# Fitting a helical minibinder to a phage terminase subunit

The surface this binder covers on its target, a P27 family phage terminase small subunit, combines a largely hydrophobic face formed by several helices with a C-terminal stretch where acidic side chains lie beside leucines and a phenylalanine. The binder has 68 residues in three helices. All structures and outcomes here are computed predictions, untested by experiment.

Target sequence: MSKLNCVYEEYIRLSSLFALDSLDSGKRTLVEELLQQAAFMKMELEILKEQIHKYGAVQVSTSGKQRQSEPAKYYTKLMSSFSSTLKTISAIMGKNSGEEDDELDKFLKGL

Starting binder: MRRRSSEEIVDRINDLIDEAPNMTPEELRRIADRFEDFLEDLERRNGSSETISRVGLILFVISFFTDF

Folding the sequences together gives this model.
Amino acid sequence: MSKLNCVYEEYIRLSSLFALDSLDSGKRTLVEELLQQAAFMKMELEILKEQIHKYGAVQVSTSGKQRQSEPAKYYTKLMSSFSSTLKTISAIMGKNSGEEDDELDKFLKGL
Amino acid sequence: MRRRSSEEIVDRINDLIDEAPNMTPEELRRIADRFEDFLEDLERRNGSSETISRVGLILFVISFFTDF
Repeated sequence: MSKLNCVYEEYIRLSSLFALDSLDSGKRTLVEELLQQAAFMKMELEILKEQIHKYGAVQVSTSGKQRQSEPAKYYTKLMSSFSSTLKTISAIMGKNSGEEDDELDKFLKGL
Repeated sequence: MRRRSSEEIVDRINDLIDEAPNMTPEELRRIADRFEDFLEDLERRNGSSETISRVGLILFVISFFTDF
């Protein structure tokens, strides 16, 4: 609960760093909704991660049978959806050309 | 001849999104600190809103994985 509130507060602080006011109103609305969905997905991923840590990713009976736990199955699917959502936001933020983008590109290459 | 920097930036952000779940919190923190410094410099010199938003997206992605 309190950890989820910290993620939400961090989402609010980080989303304030977006220059959303510079986007047309259609793009701004779409990005805001996608960011809210991304934050919700992260909240669910965090819960599933805690369940996986507590109960394991694989269930093993006393006879030794193994199967992937339900939280582990859902985690994999949700992580894929979360990543796709972030990539959609990135694409909507569009293209920008300029010296600042060149410097960002160089910085990213250095990672 | 050369790809536009914006296309390369989108590709690299997508690569970061794919790699972030596999990074340690320490690696993510170091990257976040570097981008925070870059953002402060952009804001100080009144950088473009689009570039500021892209750095914000990167920091947003990093914050989602730092607490994992």

## Helix 3 and the binder's tail

Q: On helix 3, binder Phe60 rests against target Tyr11, Leu14, Leu35 and Leu86. What's the predicted binding outcome of changing phenylalanine 60 to tyrosine?

A: No meaningful shift, so the starting design stays. Tyr60 hydrogen-bonds to target Glu10 and touches Leu14, Leu17 and Lys42. The polar gain may merely offset lost hydrophobic contact.

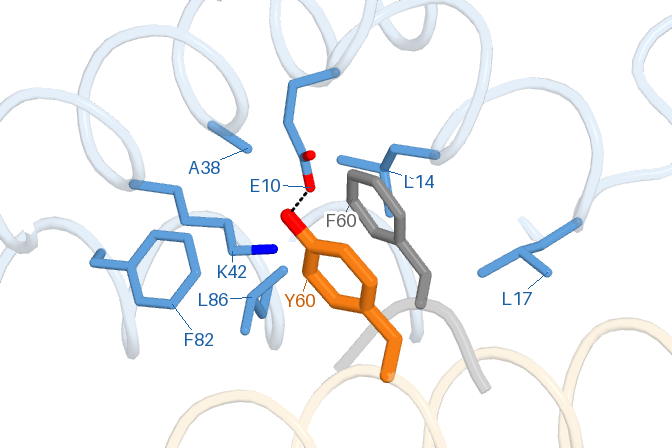
Phenylalanine 60 to tyrosine, with the old side chain gray, the new one orange, and target residues including Glu10, Leu14 and Lys42 blue. Dashes in these pictures mark polar contacts in a single prediction; only those that persist from model to model count as bonds in the text.

Q: Binder Phe68, in the tail, lies against target Lys49. What is the expected outcome of pairing phenylalanine 68 to glutamine with phenylalanine 60 to tyrosine?

A: Probably improved binding, and both replacements are kept. Gln68 hydrogen-bonds to target Glu46 and Tyr75, while Tyr60 again bonds to target Glu10. Since Tyr60 alone makes little difference, the gain likely comes from glutamine finding polar partners, though it is only tried alongside the tyrosine.

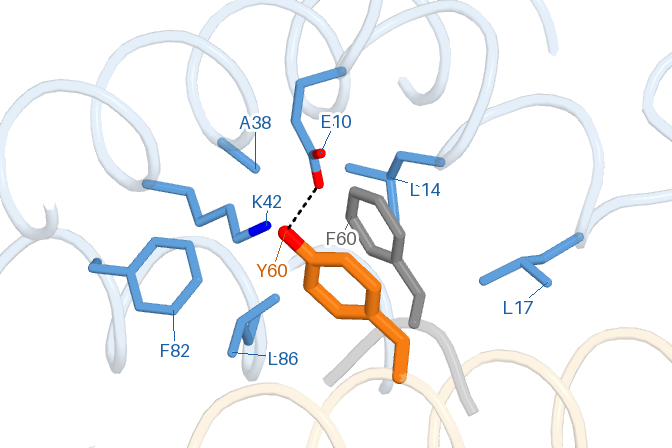
Phenylalanine 60 to tyrosine among target Glu10, Leu14, Leu17, Phe82 and Leu86.

Q: Binder Gly56, on helix 3, only grazes target Leu17. Which is predicted to bind more tightly, the glycine 56 to arginine variant or the best design so far?

A: The variant, which is carried forward. Arg56 lies against target Leu17, and binder Ser53 gains a hydrogen bond to that leucine's backbone. Arginine's long stem plausibly covers surface that glycine cannot reach, and may also steady the helix.

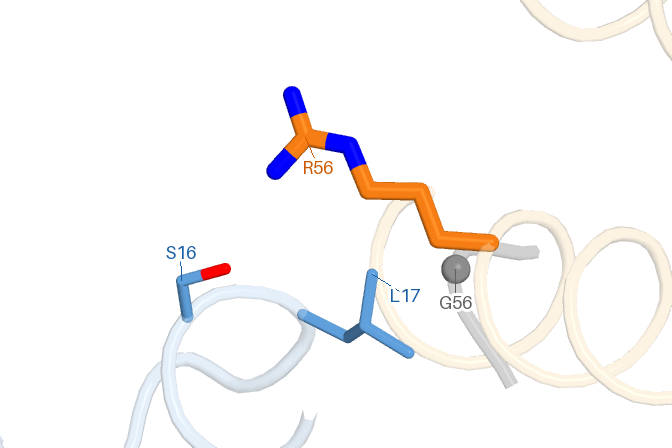
Glycine 56 to arginine beside target Ser16 and Leu17.

## Helices 1 and 2

Q: On helix 1, binder Ile13 lightly contacts target Ser90 and Leu108, and binder Asp18 forms a salt bridge with target Lys87. What's the predicted outcome of isoleucine 13 to valine plus aspartate 18 to tyrosine?

A: A large reduction, and neither is kept. The binder cannot be placed reliably, so its new contacts are unknown. Losing the charge pair, shrinking the hydrophobic side chain, or both could be responsible.

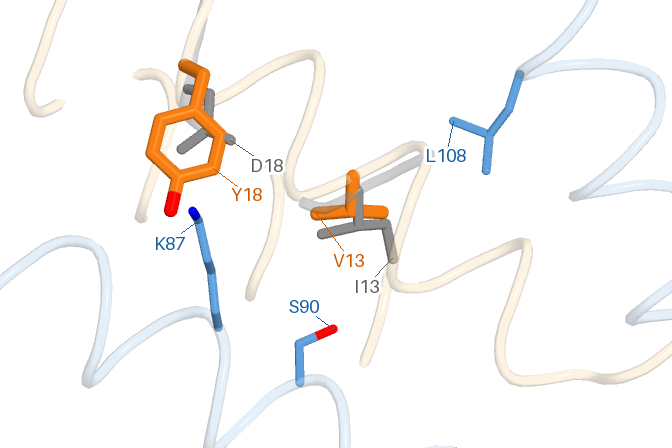
Isoleucine 13 to valine and aspartate 18 to tyrosine, laid onto the earlier design's pose, with target Lys87, Ser90 and Leu108.

Q: Binder Ser6, early in helix 1, brushes target Lys95 and Asp101. What is the expected outcome of serine 6 to threonine?

A: Probably diminished binding, so serine stays. Thr6 meets target Gly94, while binder Thr51 and Ser53 lose their respective hydrogen bonds to target Glu100 and the Leu17 backbone. Other contacts form, but in this version of the binder the extra methyl group may nudge the fit unfavorably.

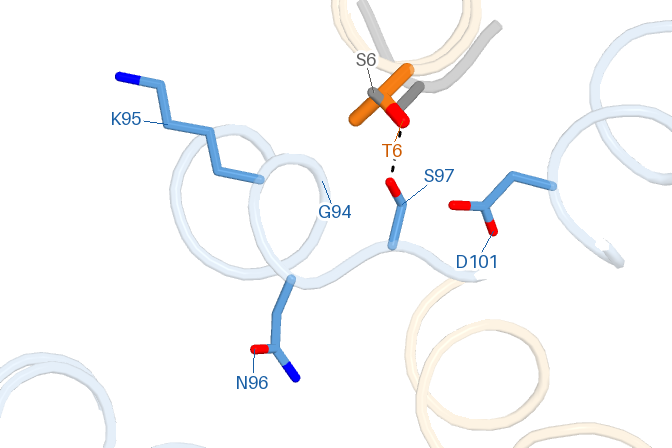
Serine 6 to threonine near target Gly94, Lys95 and Asp101.

Q: Binder Ile9, on helix 1, contacts target Asp101, Leu104, Asp105 and Leu108. On helix 2, Arg34 touches target Phe107 and Leu111 and bonds to the Gly110 backbone, while binder Asp41 has no lasting target partner. Is a design with isoleucine 9 to alanine, arginine 34 to lysine and aspartate 41 to lysine predicted to bind more tightly than the best design so far?

A: Yes, and all three are kept. Ala9 retains contact with target Asp105, Lys34 retains target Phe107 and Leu111, and Lys41 stays unpaired. Binder Ile13 now settles against target Leu108. A smaller residue 9 may let the helix sit closer, and Lys41 may suit the acidic stretch, but no single replacement can be credited.

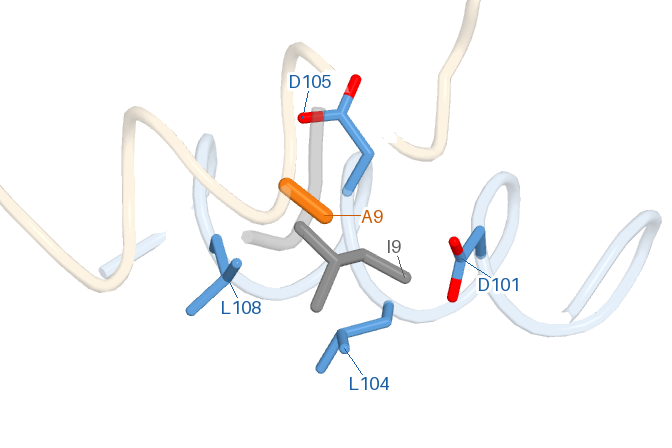
Isoleucine 9 to alanine with target Asp101, Leu104, Asp105 and Leu108.

Q: Binder Val10, on helix 1, sits against target Ala91. What's the predicted outcome of valine 10 to asparagine?

A: An improvement, and Asn10 is kept. It only skims target Ala91, while binder Arg54 gains a hydrogen bond to target Ser90 and loses its salt bridge to target Asp101. These contacts do not clearly explain the gain.

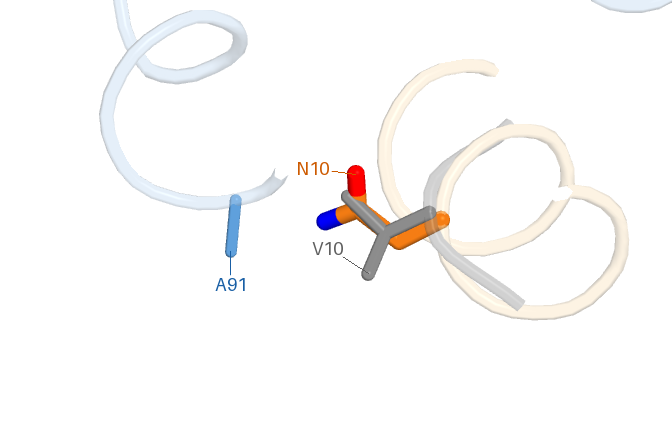
Valine 10 to asparagine beside target Ala91.

Q: On helix 1, binder Ser5 hydrogen-bonds to target Asp102, and binder Ile13 leans on target Leu108. What is the expected outcome of serine 5 to asparagine with isoleucine 13 to serine?

A: Probably greatly diminished binding, so both are dropped. Asn5 preserves the hydrogen bond, but Ser13 hardly reaches the leucine. Binder Glu8 loses its salt bridge to target Lys109, and binder Ile17 parts from target Ser83 and Leu86. Lost hydrophobic bulk at position 13 is the likelier cause, though it is not tested alone.

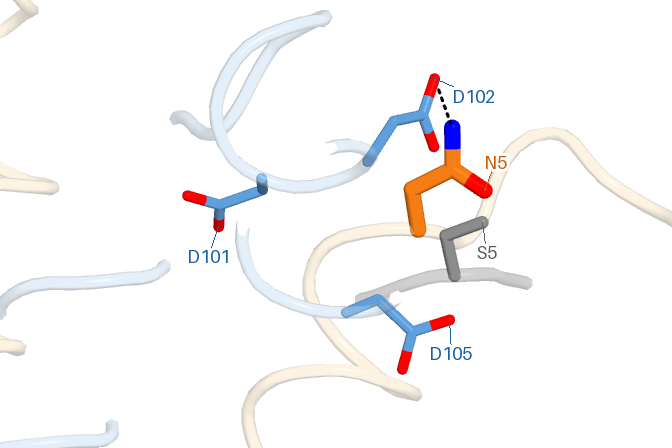
Serine 5 to asparagine with target Asp101, Asp102 and Asp105.

## The loops and nearby helix ends

Q: Binder Arg2, in the N-terminal loop, makes no consistent target contact. Which is predicted to bind more tightly, the arginine 2 to serine variant or the best design so far?

A: Neither; they look equivalent, and Arg2 stays. Ser2 grazes target Gly98 and Glu99, and binder Ser6 gains a hydrogen bond to target Asp101. This end may be too mobile to contribute much.

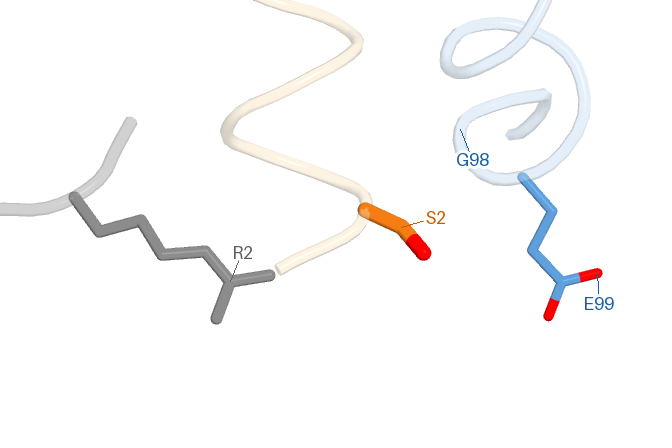
Arginine 2 to serine near target Gly98 and Glu99, with the old binder laid onto the new pose.

Q: Binder Gly47, in the loop before helix 3, brushes target Glu100. What's the predicted outcome of glycine 47 to alanine together with arginine 2 to serine?

A: No meaningful shift, and neither is kept. Ala47 only skims target Glu100, as Ser2 does target Gly98, so the replacements probably bury little new surface.

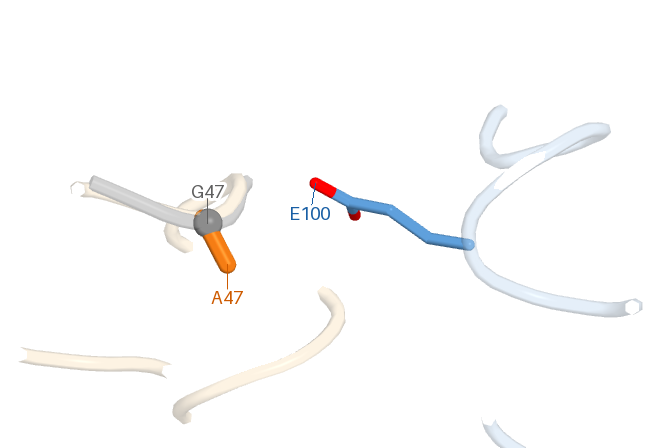
Glycine 47 to alanine beside target Glu100.

Q: At the start of helix 3, binder Ser49 hydrogen-bonds to target Ser22, and binder Glu50 lies against target Leu23 and Met93. What is the expected outcome of serine 49 to alanine with glutamate 50 to glycine?

A: Probably unchanged binding, so the originals stay. Ala49 has only faint contact with target Ala19 and Ser22, and Gly50 with target Met93. New contacts along the helix, including binder Ser53 against target Met93, may compensate.

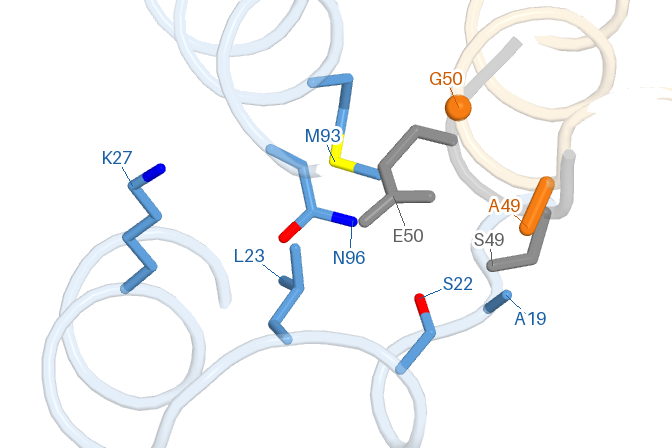
Serine 49 to alanine and glutamate 50 to glycine with target Ala19, Ser22, Leu23 and Met93.

Q: Combining arginine 2 to serine with serine 49 to alanine removes the unpaired arginine and the hydroxyl that bonds to target Ser22. Does this variant or the best design so far have the tighter predicted binding?

A: They look equivalent, and nothing is adopted. Ser2 rests on target Gly98, and Ala49 grazes target Ala19 and Ser22. The lost hydrogen bond seems worth little, perhaps because water can replace it.

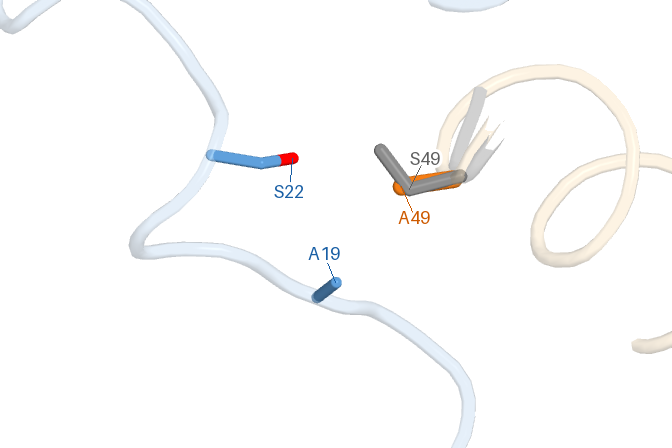
Serine 49 to alanine beside target Ala19 and Ser22.

Q: Binder Ser6 now sits against target Asp101, and binder Arg45, on helix 2, forms a salt bridge with target Glu103. What's the predicted outcome of serine 6 to threonine plus arginine 45 to glutamine?

A: No meaningful shift, and neither is kept. Thr6 hydrogen-bonds to target Asp101, while Gln45 scarcely reaches target Glu103. Either the salt bridge contributes little or the new bond balances its loss.

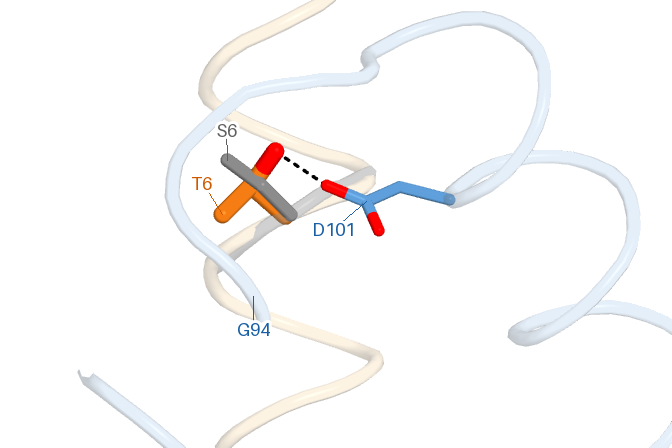
Serine 6 to threonine with target Gly94 and Asp101.

Q: What is the expected outcome of arginine 2 to serine, arginine 45 to glutamine and serine 49 to alanine, which replace the unpaired arginine and the partners of target Glu103 and Ser22?

A: Probably unchanged binding, so none is carried forward. Ser2 meets target Gly98, Gln45 has no stable partner, and Ala49 brushes target Ala19 and Ser22. Binder Lys41 takes over the salt bridge with target Glu103, which may cushion the loss.

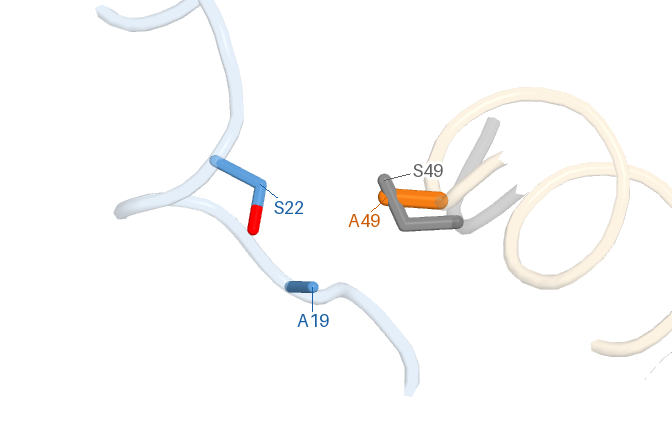
Serine 49 to alanine near target Ala19 and Ser22.

Q: Binder Ser48, in the loop before helix 3, hydrogen-bonds to target Glu100 through both backbone and side chain. Which is predicted to bind more tightly, the serine 48 to alanine variant or the best design so far?

A: Neither, so Ser48 stays. Ala48 touches target Glu100 and keeps the backbone bond, while binder Arg54 regains its salt bridge to target Asp101. The hydroxyl appears dispensable.

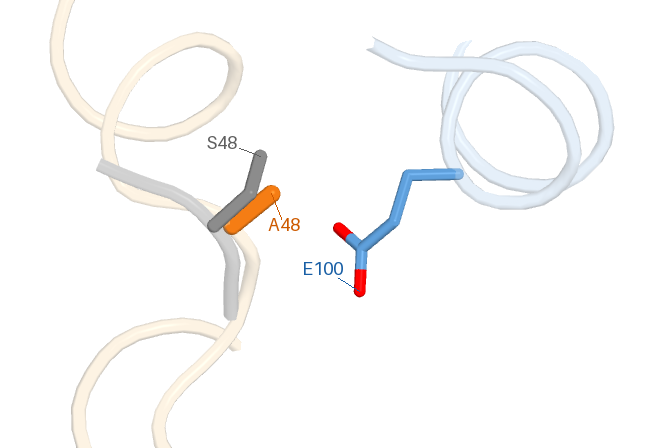
Serine 48 to alanine beside target Glu100.

Q: With binder Ser6 resting against target Asp101, what is the expected outcome of serine 6 to threonine alone in the best design so far?

A: Probably unchanged binding, and serine stays. Thr6 adds a hydrogen bond to target Asp101 without evident benefit. The same replacement fares worse before positions 9, 10, 34 and 41 change, so its effect seems to depend on the surrounding interface.

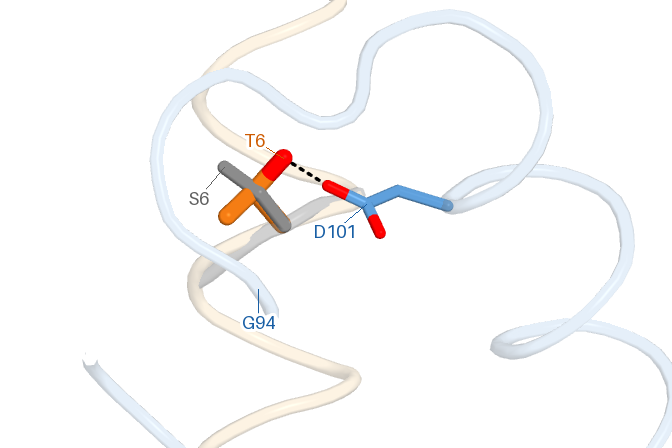
Serine 6 to threonine near target Gly94 and Asp101.

## The whole interface

The best design overall is the one that adds valine 10 to asparagine, and it is predicted to bind far better than the start. It also carries Ala9, Lys34, Lys41, Arg56, Tyr60 and Gln68.

Final binder: MRRRSSEEANDRINDLIDEAPNMTPEELRRIADKFEDFLEKLERRNGSSETISRVRLILYVISFFTDQ

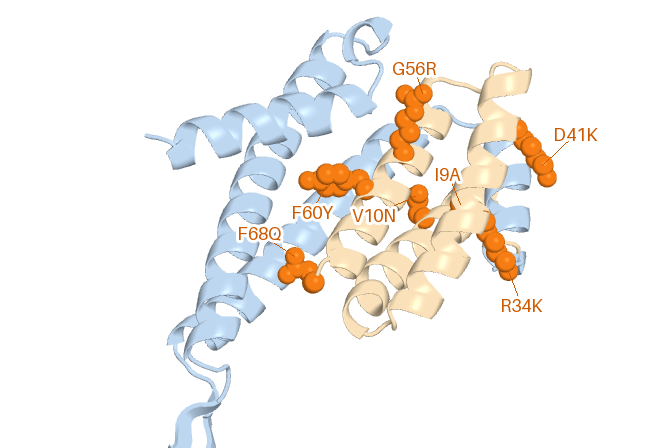
The final complex, with the target pale blue, the binder pale orange, and side chains that differ from the start as orange spheres.

The predictions favor hydrophobic coverage in two areas. Binder Ile13, Phe35 and Phe38 cover target Leu104, Phe107, Leu108 and Leu111, with alanine sufficient at binder position 9. On helix 3, Leu57, Tyr60, Val61, Phe64 and Phe65 cover the face that includes target Leu14, Phe18, Met79, Phe82 and Leu86, although most of these binder positions are never varied.

Around these areas, they favor arginine over glycine at binder position 56, a hydrogen-bonding glutamine at 68 and asparagine at 10. Binder Glu8, Arg12 and Asp18 supply opposite charges for target Lys109, Asp105 and Lys87, respectively. The replacements tried at binder positions 2, 45 and 47 to 50 make little difference, and threonine at 6 is neutral at best.

Above all, the predictions argue against shrinking binder Ile13. Both large losses include that change, although the accompanying replacements of Asp18 and Ser5 may share the blame.